# Mutating a helical minibinder against thiamine diphosphokinase

A tyrosine on a beta strand offers both an aromatic ring and a hydrogen-bonding hydroxyl at this site on thiamine diphosphokinase from Bacillota. Leucines and charged residues surround it, and a 79-residue minibinder faces them with its second and third helices.

Target sequence: MKAIILLNGEPYRGRIADGEAYVYCCDGAYQWAKDRVRIDENLGDYDSLPIIPTPAPKEIYPAEKNETDGEIALHRAIAAGATSITIYGGGGAREDHFLGNLHLLYAAHKKGVRAEMITNYSRIFVGEGLVTIGEAKGKTLSVLPFGGDVRVKESGGLKYPLKGLGLCYGSTRGISNIALEDEAYLLAEGIVLIMVDEAAI

Starting binder: HDLDEIEDRLLEMMESLDYREQRELLARILERMSDSEPDDEDEEQLHKAIRKWIRHYRQARDRSDDDRFRRRRRRRRRR

The predicted pose of the binder on its target:
């Protein structure tokens, strides 16, 4: 099963290939997404929405809850057997929300589920061990430690090779590399966040 | 040596593995490369081959996801 999660950050301007994916729409994301993509399940608080979403939400959540709508959607997608998850609308608006939404990628990774976030500016995912970056040629990309220290044991397809580079958590030394090939890759000890510059429009 | 024949045999061996095994093999190869001295032309040729193998691994992974999805849809459509 492939899943899509729509979040209420900056409306995604690009094309969403919803195909056979199961689409979760979180809270106010309905407003930007309702006429652009098929929505299979709406999540959120009815009291905060200007209109009743279609289809109607399967559950009503209290206004105060321990998890964000994005976290609930992620857990449902994983429980439903998702093998890949794509997140749209997770960036661009509030920076604290964007940073929080990156943790959804980490959470999916810890469950062994492939996940990526596509914003109006970037394709973003988490990797560990062998990390591959496809469709990369000519694009700027950044490799950041995510949750701890990282050592890059080998790399390829990059203008600035990363072999032997230690990325202490908090370091920015992996920022603004350039992929020379359609396949870029690295072997990482520790968890990395990969951000590939890809403008939606 | 006949590099085209050697390449064909390596591709056949890789294709007989599932994509998880291919990923593990690639990781082990990269681990061994990480112990090497930096750069000459032979190392760059090896990286070129690694990129080709990664492309095959990715295709195998994507086909595996599609096949699992199609099999579940076919089972649900059968009576």
């Amino acid at each position: 099963m492939k899943a899509i999660i729509l979040l209420n950050g900056e409306p995604y301007r690009g094309r969403i290939a919803d195909g056979e994916a199961y689409v979760y729409c979180c809270d106010g994301a309905y407003q930007w997404a309702k006429d652009r993509v098929r929505i299979d399940e709406n999540l959120g608080d009815y009291d905060s929405l200007p209109i009743i979403p279609t289809p109607a939400p399967k559950e009503i959540y209290p206004a105060e809850k321990n998890e964000t709508d994005g976290e609930i959607a992620l857990h449902r997608a994983i429980a439903a057997g998702a093998t890949s998850i794509t997140i749209y609308g997770g960036g661009g608006a509030r920076e604290d929300h964007f940073l929080g939404n990156l943790h959804l990628l980490y959470a999916a990774h810890k469950k062994g589920v492939r996940a990526e976030m596509i914003t109006n500016y970037s394709r973003i995912f988490v990797g560990e061990g062998l990390v591959t970056i496809g469709e990369a040629k000519g694009k700027t990309l950044s490799v950041l430690p995510f949750g701890g220290d990282v050592r890059v044991k080998e790399s390829g397809g990059l203008k600035y090779p990363l072999k032997g580079l230690g990325l202490c958590y908090g370091s920015t030394r992996g920022i603004s590399n350039i992929a020379l090939e359609d396949e870029a890759y690295l072997l990482a000890e520790g968890i990395v966040l990969i951000m590939v510059d890809e403008a939606a429009i | 040596h006949d590099l085209d024949e050697i390449e064909d045999r390596l591709l056949e061996m890789m294709e007989s593995l599932d994509y998880r095994e291919q990923r593990e093999l690639l990781a082990r190869i990269l681990e061994r490369m990480s112990d090497s001295e930096p750069d000459d032309e032979d190392e760059e040729q090896l990286h070129k081959a690694i990129r080709k193998w990664i492309r095959h691994y990715r295709q195998a992974r994507d086909r595996s996801d599609d096949d699992r999805f199609r099999r579940r849809r076919r089972r649900r459509r059968r009576r």

All structures and binding effects here are computed, and experiments might show otherwise. Each mutant is made from the running best, initially the starting binder, and compared with it.

## Glu37Lys and Arg55Phe

Binder Glu37, in a loop, has no stable target contact, while Arg55 on helix 3 grazes the target's Glu183. The variant loses much of its predicted affinity and is set aside. No reliable bound structure emerges, so the contacts cannot show which mutation is responsible.

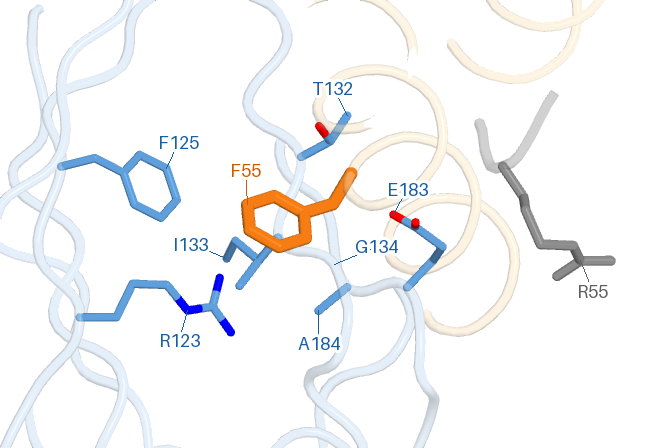
Arg55Phe is overlaid on the earlier pose near target Thr132 and Glu183, with the old side chain gray, the new one orange and target residues blue. The close-ups each come from a single predicted structure, whose polar contacts are dashed; the text counts only contacts that most of the models share.

## Arg68Val and Arg72Lys

These helix 3 arginines only brush the target's Thr83 and Gly81, respectively. With both mutations, the modelled interaction is severely undermined, and the pair is dropped. The binder's placement becomes uncertain, which such marginal contacts do not explain.

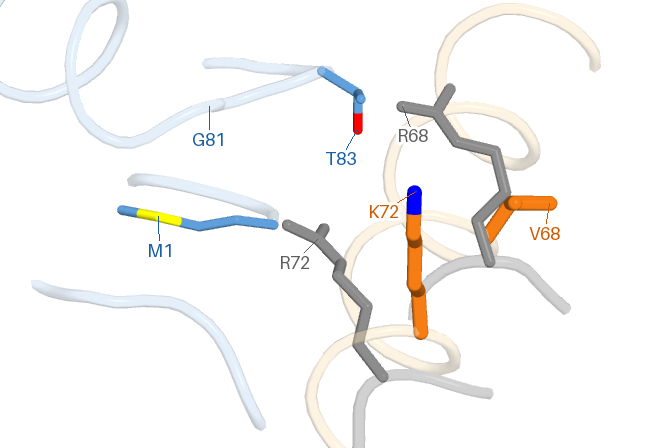
Arg68Val and Arg72Lys are overlaid on the earlier pose near target Met1, Gly81 and Thr83.

## Ser36Trp and Glu43Gln

The backbone of binder Ser36, in a loop, hydrogen-bonds to target Lys163, and Glu43 on helix 3 lies near the like-charged target Glu154. The mutant roughly matches the running best in predicted binding and is not retained.

Gln43 removes the like-charge pairing, but Trp36 only grazes Lys163. Binder Ile54 also loses contact with target Glu183, and binder Arg58 loses its hydrogen bond to target Thr132. Relief of repulsion may offset these losses.

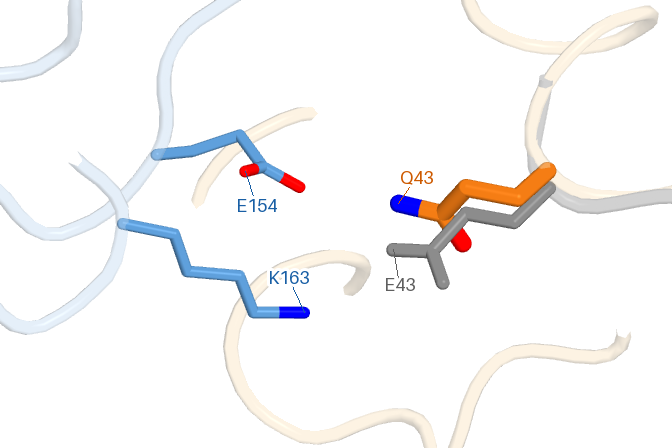
Glu43Gln is shown with target Glu154 and Lys163.

## Glu43Asp and Ile54Ser

Binder Glu43 sits near target Glu154, while Ile54 on helix 3 rests against target Thr132, Glu183 and Tyr185. The pair is predicted to impair binding greatly and is discarded.

No dependable pose results. Aspartate preserves the negative charge, so the likelier cause is the small, polar serine, which would leave the target's tyrosine less covered. Neither mutation is tested alone.

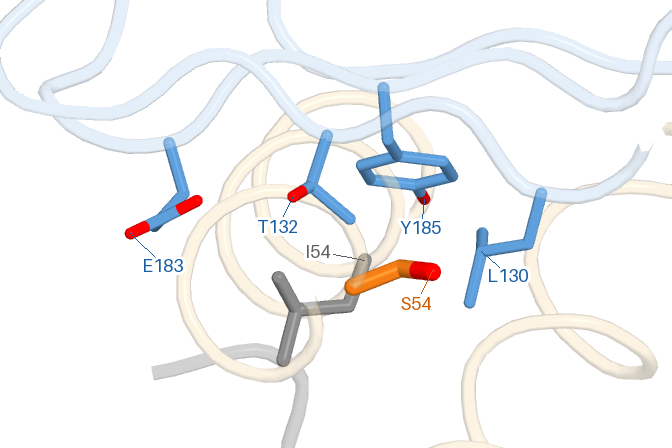
Ile54Ser is overlaid on the earlier pose beside target Leu130, Thr132, Glu183 and Tyr185.

## Arg23Lys, Ala27Glu and Arg55Lys

On helix 2, binder Arg23 lies against target Leu130 and hydrogen-bonds to the backbone of that residue and of Glu128. Binder Ala27 just reaches target Leu130 and Leu187, and Arg55 grazes target Glu183. The mutant's predicted affinity exceeds that of the running best, and all three mutations carry forward.

Lys23 keeps the packing but not the hydrogen bonds. Glu27 now hydrogen-bonds to the Leu130 backbone and contacts both leucines, and Lys55 settles against Glu183. Binder Tyr57 and Arg58 gain packing around target Thr132, although Arg58 loses its hydrogen bond there and Ile54 leaves Glu183.

Glutamate plausibly fits because its methylenes can cover the leucines while its carboxylate accepts a backbone hydrogen bond. Its individual contribution is not isolated.

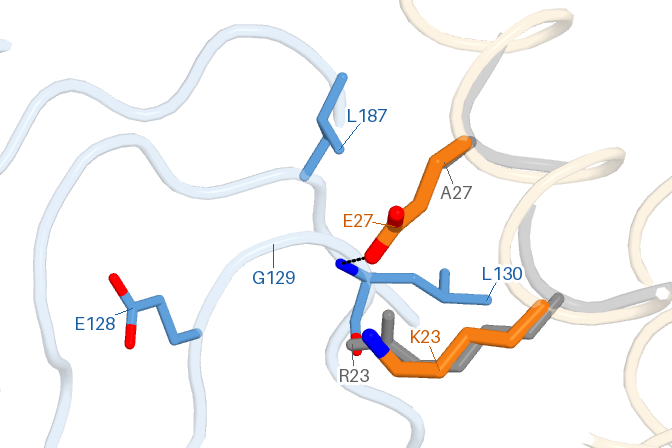
Arg23Lys and Ala27Glu are shown with target Glu128, Gly129, Leu130 and Leu187.

## Asp18Asn, Asp35Glu and Ile54Val

Binder Asp18, in a loop, and Asp35, on helix 2, make no lasting target contact, whereas Ile54 touches target Thr132 and Tyr185. The variant keeps about the same predicted affinity and is not adopted.

Asn18 and Glu35 remain unengaged, and Val54 retains both partners. Valine, also branched and nonpolar, appears large enough for this position.

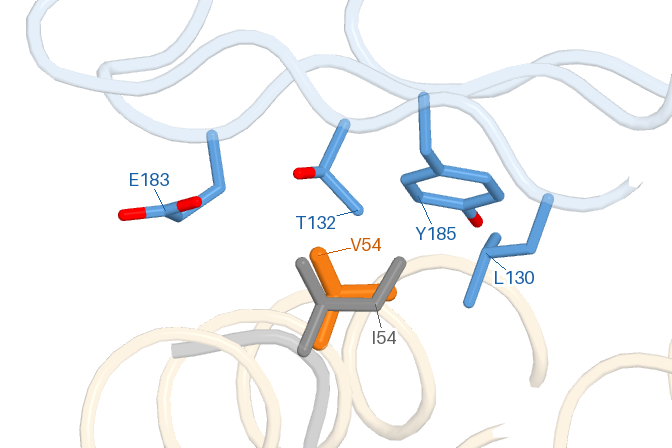
Ile54Val is shown with target Leu130, Thr132, Glu183 and Tyr185.

## Ala60Leu and Asp67Gly

Neither helix 3 residue engages the target consistently. The modelled interaction is essentially undisturbed, and the running best stands. The replacements also lack steady contacts, which probably explains the tolerance.

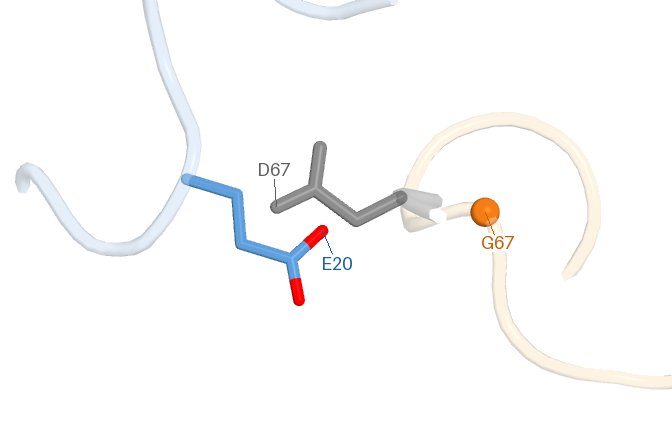
Asp67Gly is shown with target Glu20.

## Asp18Asn, Leu26Ile and Trp53Leu

Binder Leu26 on helix 2 rests on target Leu130, while Asp18 and the helix 3 residue Trp53 have no stable target partner. The mutant is predicted to outbind the running best and replaces it.

Ile26 still meets Leu130, and Asn18 and Leu53 form no steady contacts. Binder Tyr57 and Arg58 lose their packing on target Thr132, and binder Asp62 loses a salt bridge to target Arg114. These contacts do not account for the gain, which may come from packing within the binder.

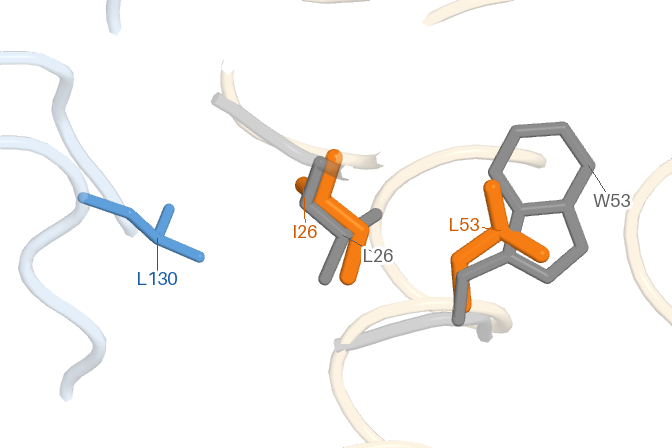
Leu26Ile and Trp53Leu are shown with target Leu130.

## Leu30Asp, Glu31Tyr and His47Arg

On helix 2, binder Leu30 covers target Tyr185 and Leu187, and Glu31 contacts Leu187 and forms a salt bridge with target Lys153. His47 on helix 3 hydrogen-bonds to Tyr185. The mutations are predicted to weaken binding sharply and are not kept.

The complex has no reliable pose. Aspartate would put a charge on a hydrophobic patch, tyrosine cannot form the salt bridge, and arginine may not reproduce histidine's geometry. Any of these could contribute.

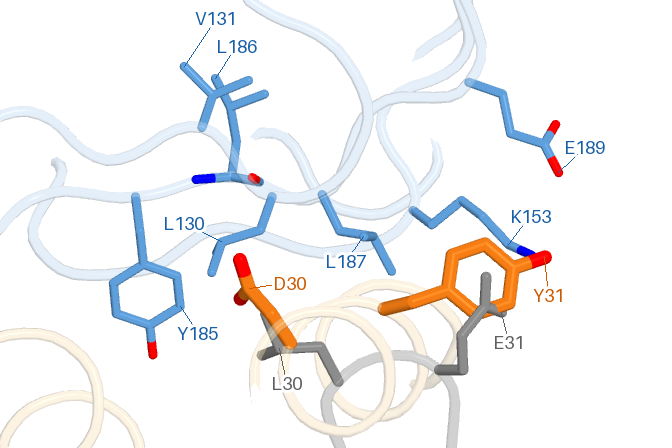
Leu30Asp and Glu31Tyr are overlaid on the earlier pose near target Lys153, Tyr185 and Leu187.

## Glu27Gly, Glu31Pro and Lys55Glu

Binder Glu27 bonds to the backbone of target Leu130, Glu31 pairs with target Lys153, and Lys55 lightly touches target Glu183 in this model. The mutant's predicted affinity trails far behind that of the running best, which stays.

No trustworthy bound arrangement is found. Glycine and proline remove the helix 2 carboxylates and both tend to destabilize helices, while Glu55 may repel Glu183.

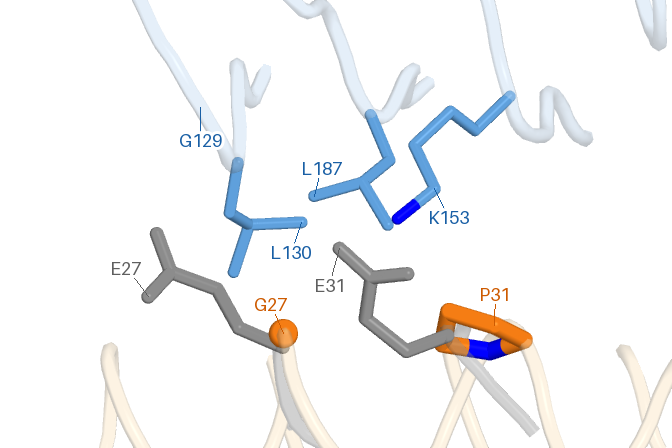
Glu27Gly and Glu31Pro are shown with target Gly129, Leu130, Lys153 and Leu187.

## Met33Leu and Ile54Val

Binder Met33 on helix 2 lies against target Glu154 and hydrogen-bonds through its backbone to target Lys163. Ile54 contacts target Thr132 and Tyr185. The variant gains predicted affinity and becomes the running best.

Both replacements preserve these contacts, and binder Tyr57 now packs against target Leu130 and Thr132. Slightly more compact side chains may let the helices seat better. Ile54Val appeared earlier in a neutral mutant, which hints at a role for Leu33, but the backgrounds differ.

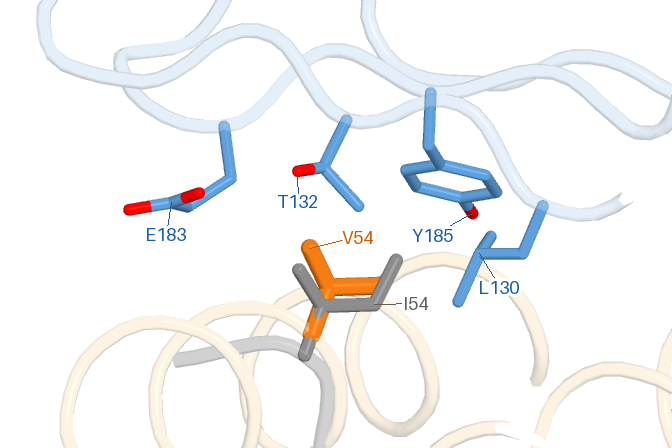
Ile54Val is shown among target Leu130, Thr132, Glu183 and Tyr185.

## Glu5Arg and Gln59Glu

Binder Glu5 on helix 1 and Gln59 on helix 3 have no persistent target contacts. The computed interaction is little changed, and neither mutation is kept. Both new residues stay out of the interface, and an added contact between binder Arg73 and target Glu20 brings no evident benefit.

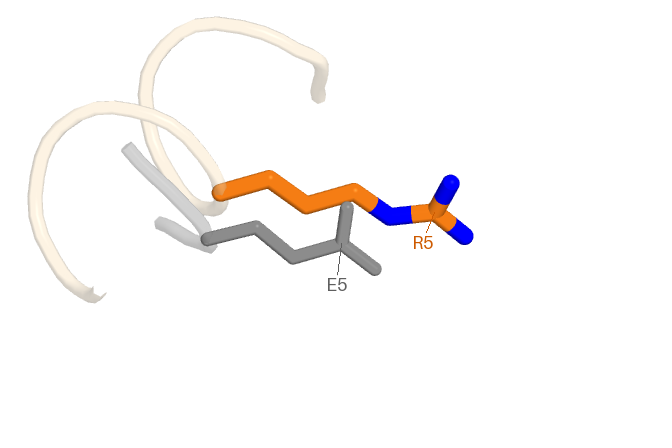
Glu5Arg is shown, with no target residue near enough to draw.

## Lys55Tyr, Asp65Asn and Phe69Gln

Along helix 3, binder Lys55 touches target Glu183, Asp65 forms a salt bridge with target Arg114, and Phe69 rests on target Glu20. The mutant is predicted to bind about as well as the running best and is not adopted.

Tyr55 maintains its contact, Asn65 and Gln69 disengage, and binder Arg58 gains packing on target Thr132. The lost contacts seem dispensable or compensated. Tolerance of tyrosine also argues against blaming the earlier Arg55Phe mutant's result on aromatic bulk alone.

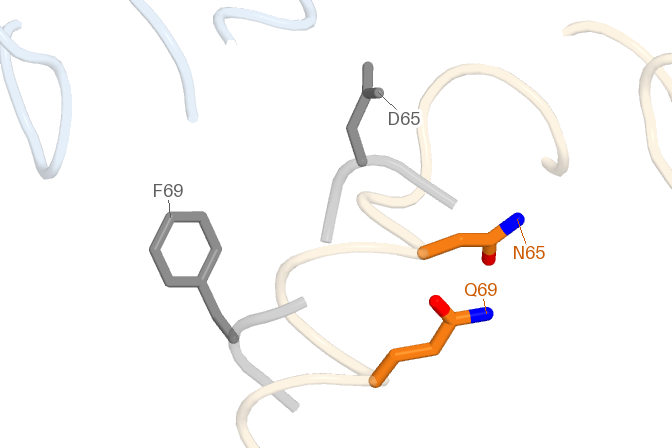
Asp65Asn and Phe69Gln are shown with the old binder overlaid on the new pose and no target residue close enough to draw.

## Glu27Asp and Leu30Ile

Binder Glu27 contacts target Leu130 and Leu187 and bonds to the Leu130 backbone, while Leu30 covers target Glu154, Tyr185 and Leu187. The pair is predicted to impair binding substantially and is set aside.

Ile30 keeps the same partners, but Asp27 loses the hydrogen bond and scarcely reaches the leucines. Binder Ser34 leaves target Lys153, and binder Phe69 picks up target Met1. Aspartate is probably too short, although isoleucine's branching could also matter.

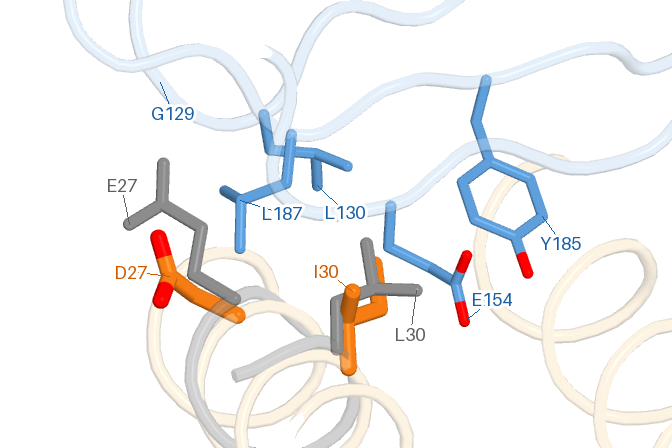
Glu27Asp and Leu30Ile are shown with target Leu130, Glu154, Tyr185 and Leu187.

## Glu27Arg, Ser34Arg and Phe69Tyr

Binder Glu27 bonds to the target's Leu130 backbone, Ser34 on helix 2 touches target Lys153, and Phe69 meets target Glu20. The mutant's predicted affinity falls well below that of the running best, and it is discarded.

Tyr69 keeps its contact, but Arg27 touches only target Leu187, and Arg34 puts a positive charge beside Lys153. Binder Glu31 stops packing on Lys153, and the backbones of binder Leu33 and Ser36 lose their hydrogen bonds to target Lys163. Repulsion and the missing acceptor at position 27 plausibly loosen helix 2.

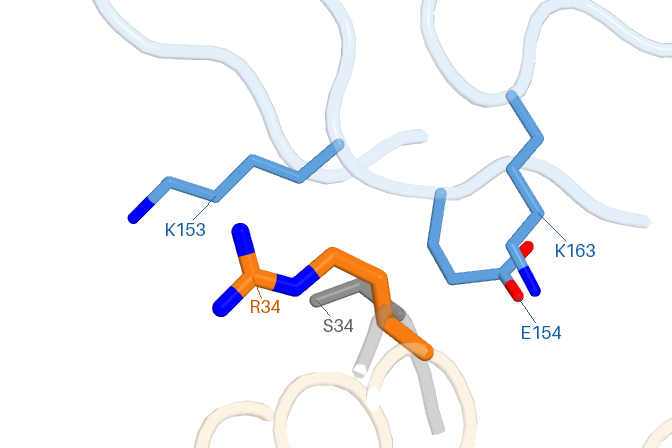
Ser34Arg is shown with target Lys153, Glu154 and Lys163.

## The final design and what the target favors

The best design overall carries Asp18Asn, Arg23Lys, Leu26Ile, Ala27Glu, Met33Leu, Trp53Leu, Ile54Val and Arg55Lys. It is predicted to bind far better than the starting binder, with a confidently modelled interface.

Final binder: HDLDEIEDRLLEMMESLNYREQKELIERILERLSDSEPDDEDEEQLHKAIRKLVKHYRQARDRSDDDRFRRRRRRRRRR

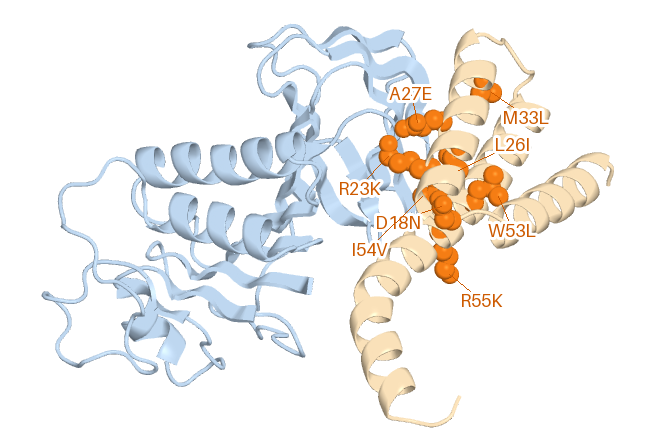
The final complex shows the target in pale blue, the binder in pale orange and the side chains that differ from the start as orange spheres.

The predictions favor nonpolar cover for the target's Leu130, Tyr185 and Leu187, supplied by binder Ile26, Leu30, Ile50 and Val54, with Tyr57 alongside and Leu33 against target Glu154. They also favor glutamate at binder position 27, which combines reach with a backbone hydrogen-bond acceptor. Every mutant that replaces it fares much worse in the models, though each carries other mutations.

Around this core, the favored design pairs binder Glu31, Arg51 and Arg58 with target Lys153, Glu181 and Glu183, respectively. Binder His47 hydrogen-bonds to target Tyr185, and the backbone at positions 33 and 36 bonds to target Lys163. Binder Asp62 and Asp65 pair with target Arg114, and binder Asp66 with target Lys2, but at least the Asp65 bridge appears expendable.

The predictions caution against small polar or charged residues at binder positions 30 and 54, glycine or proline in helix 2, a shorter or positive side chain at position 27, and positive charge beside the target's Lys153.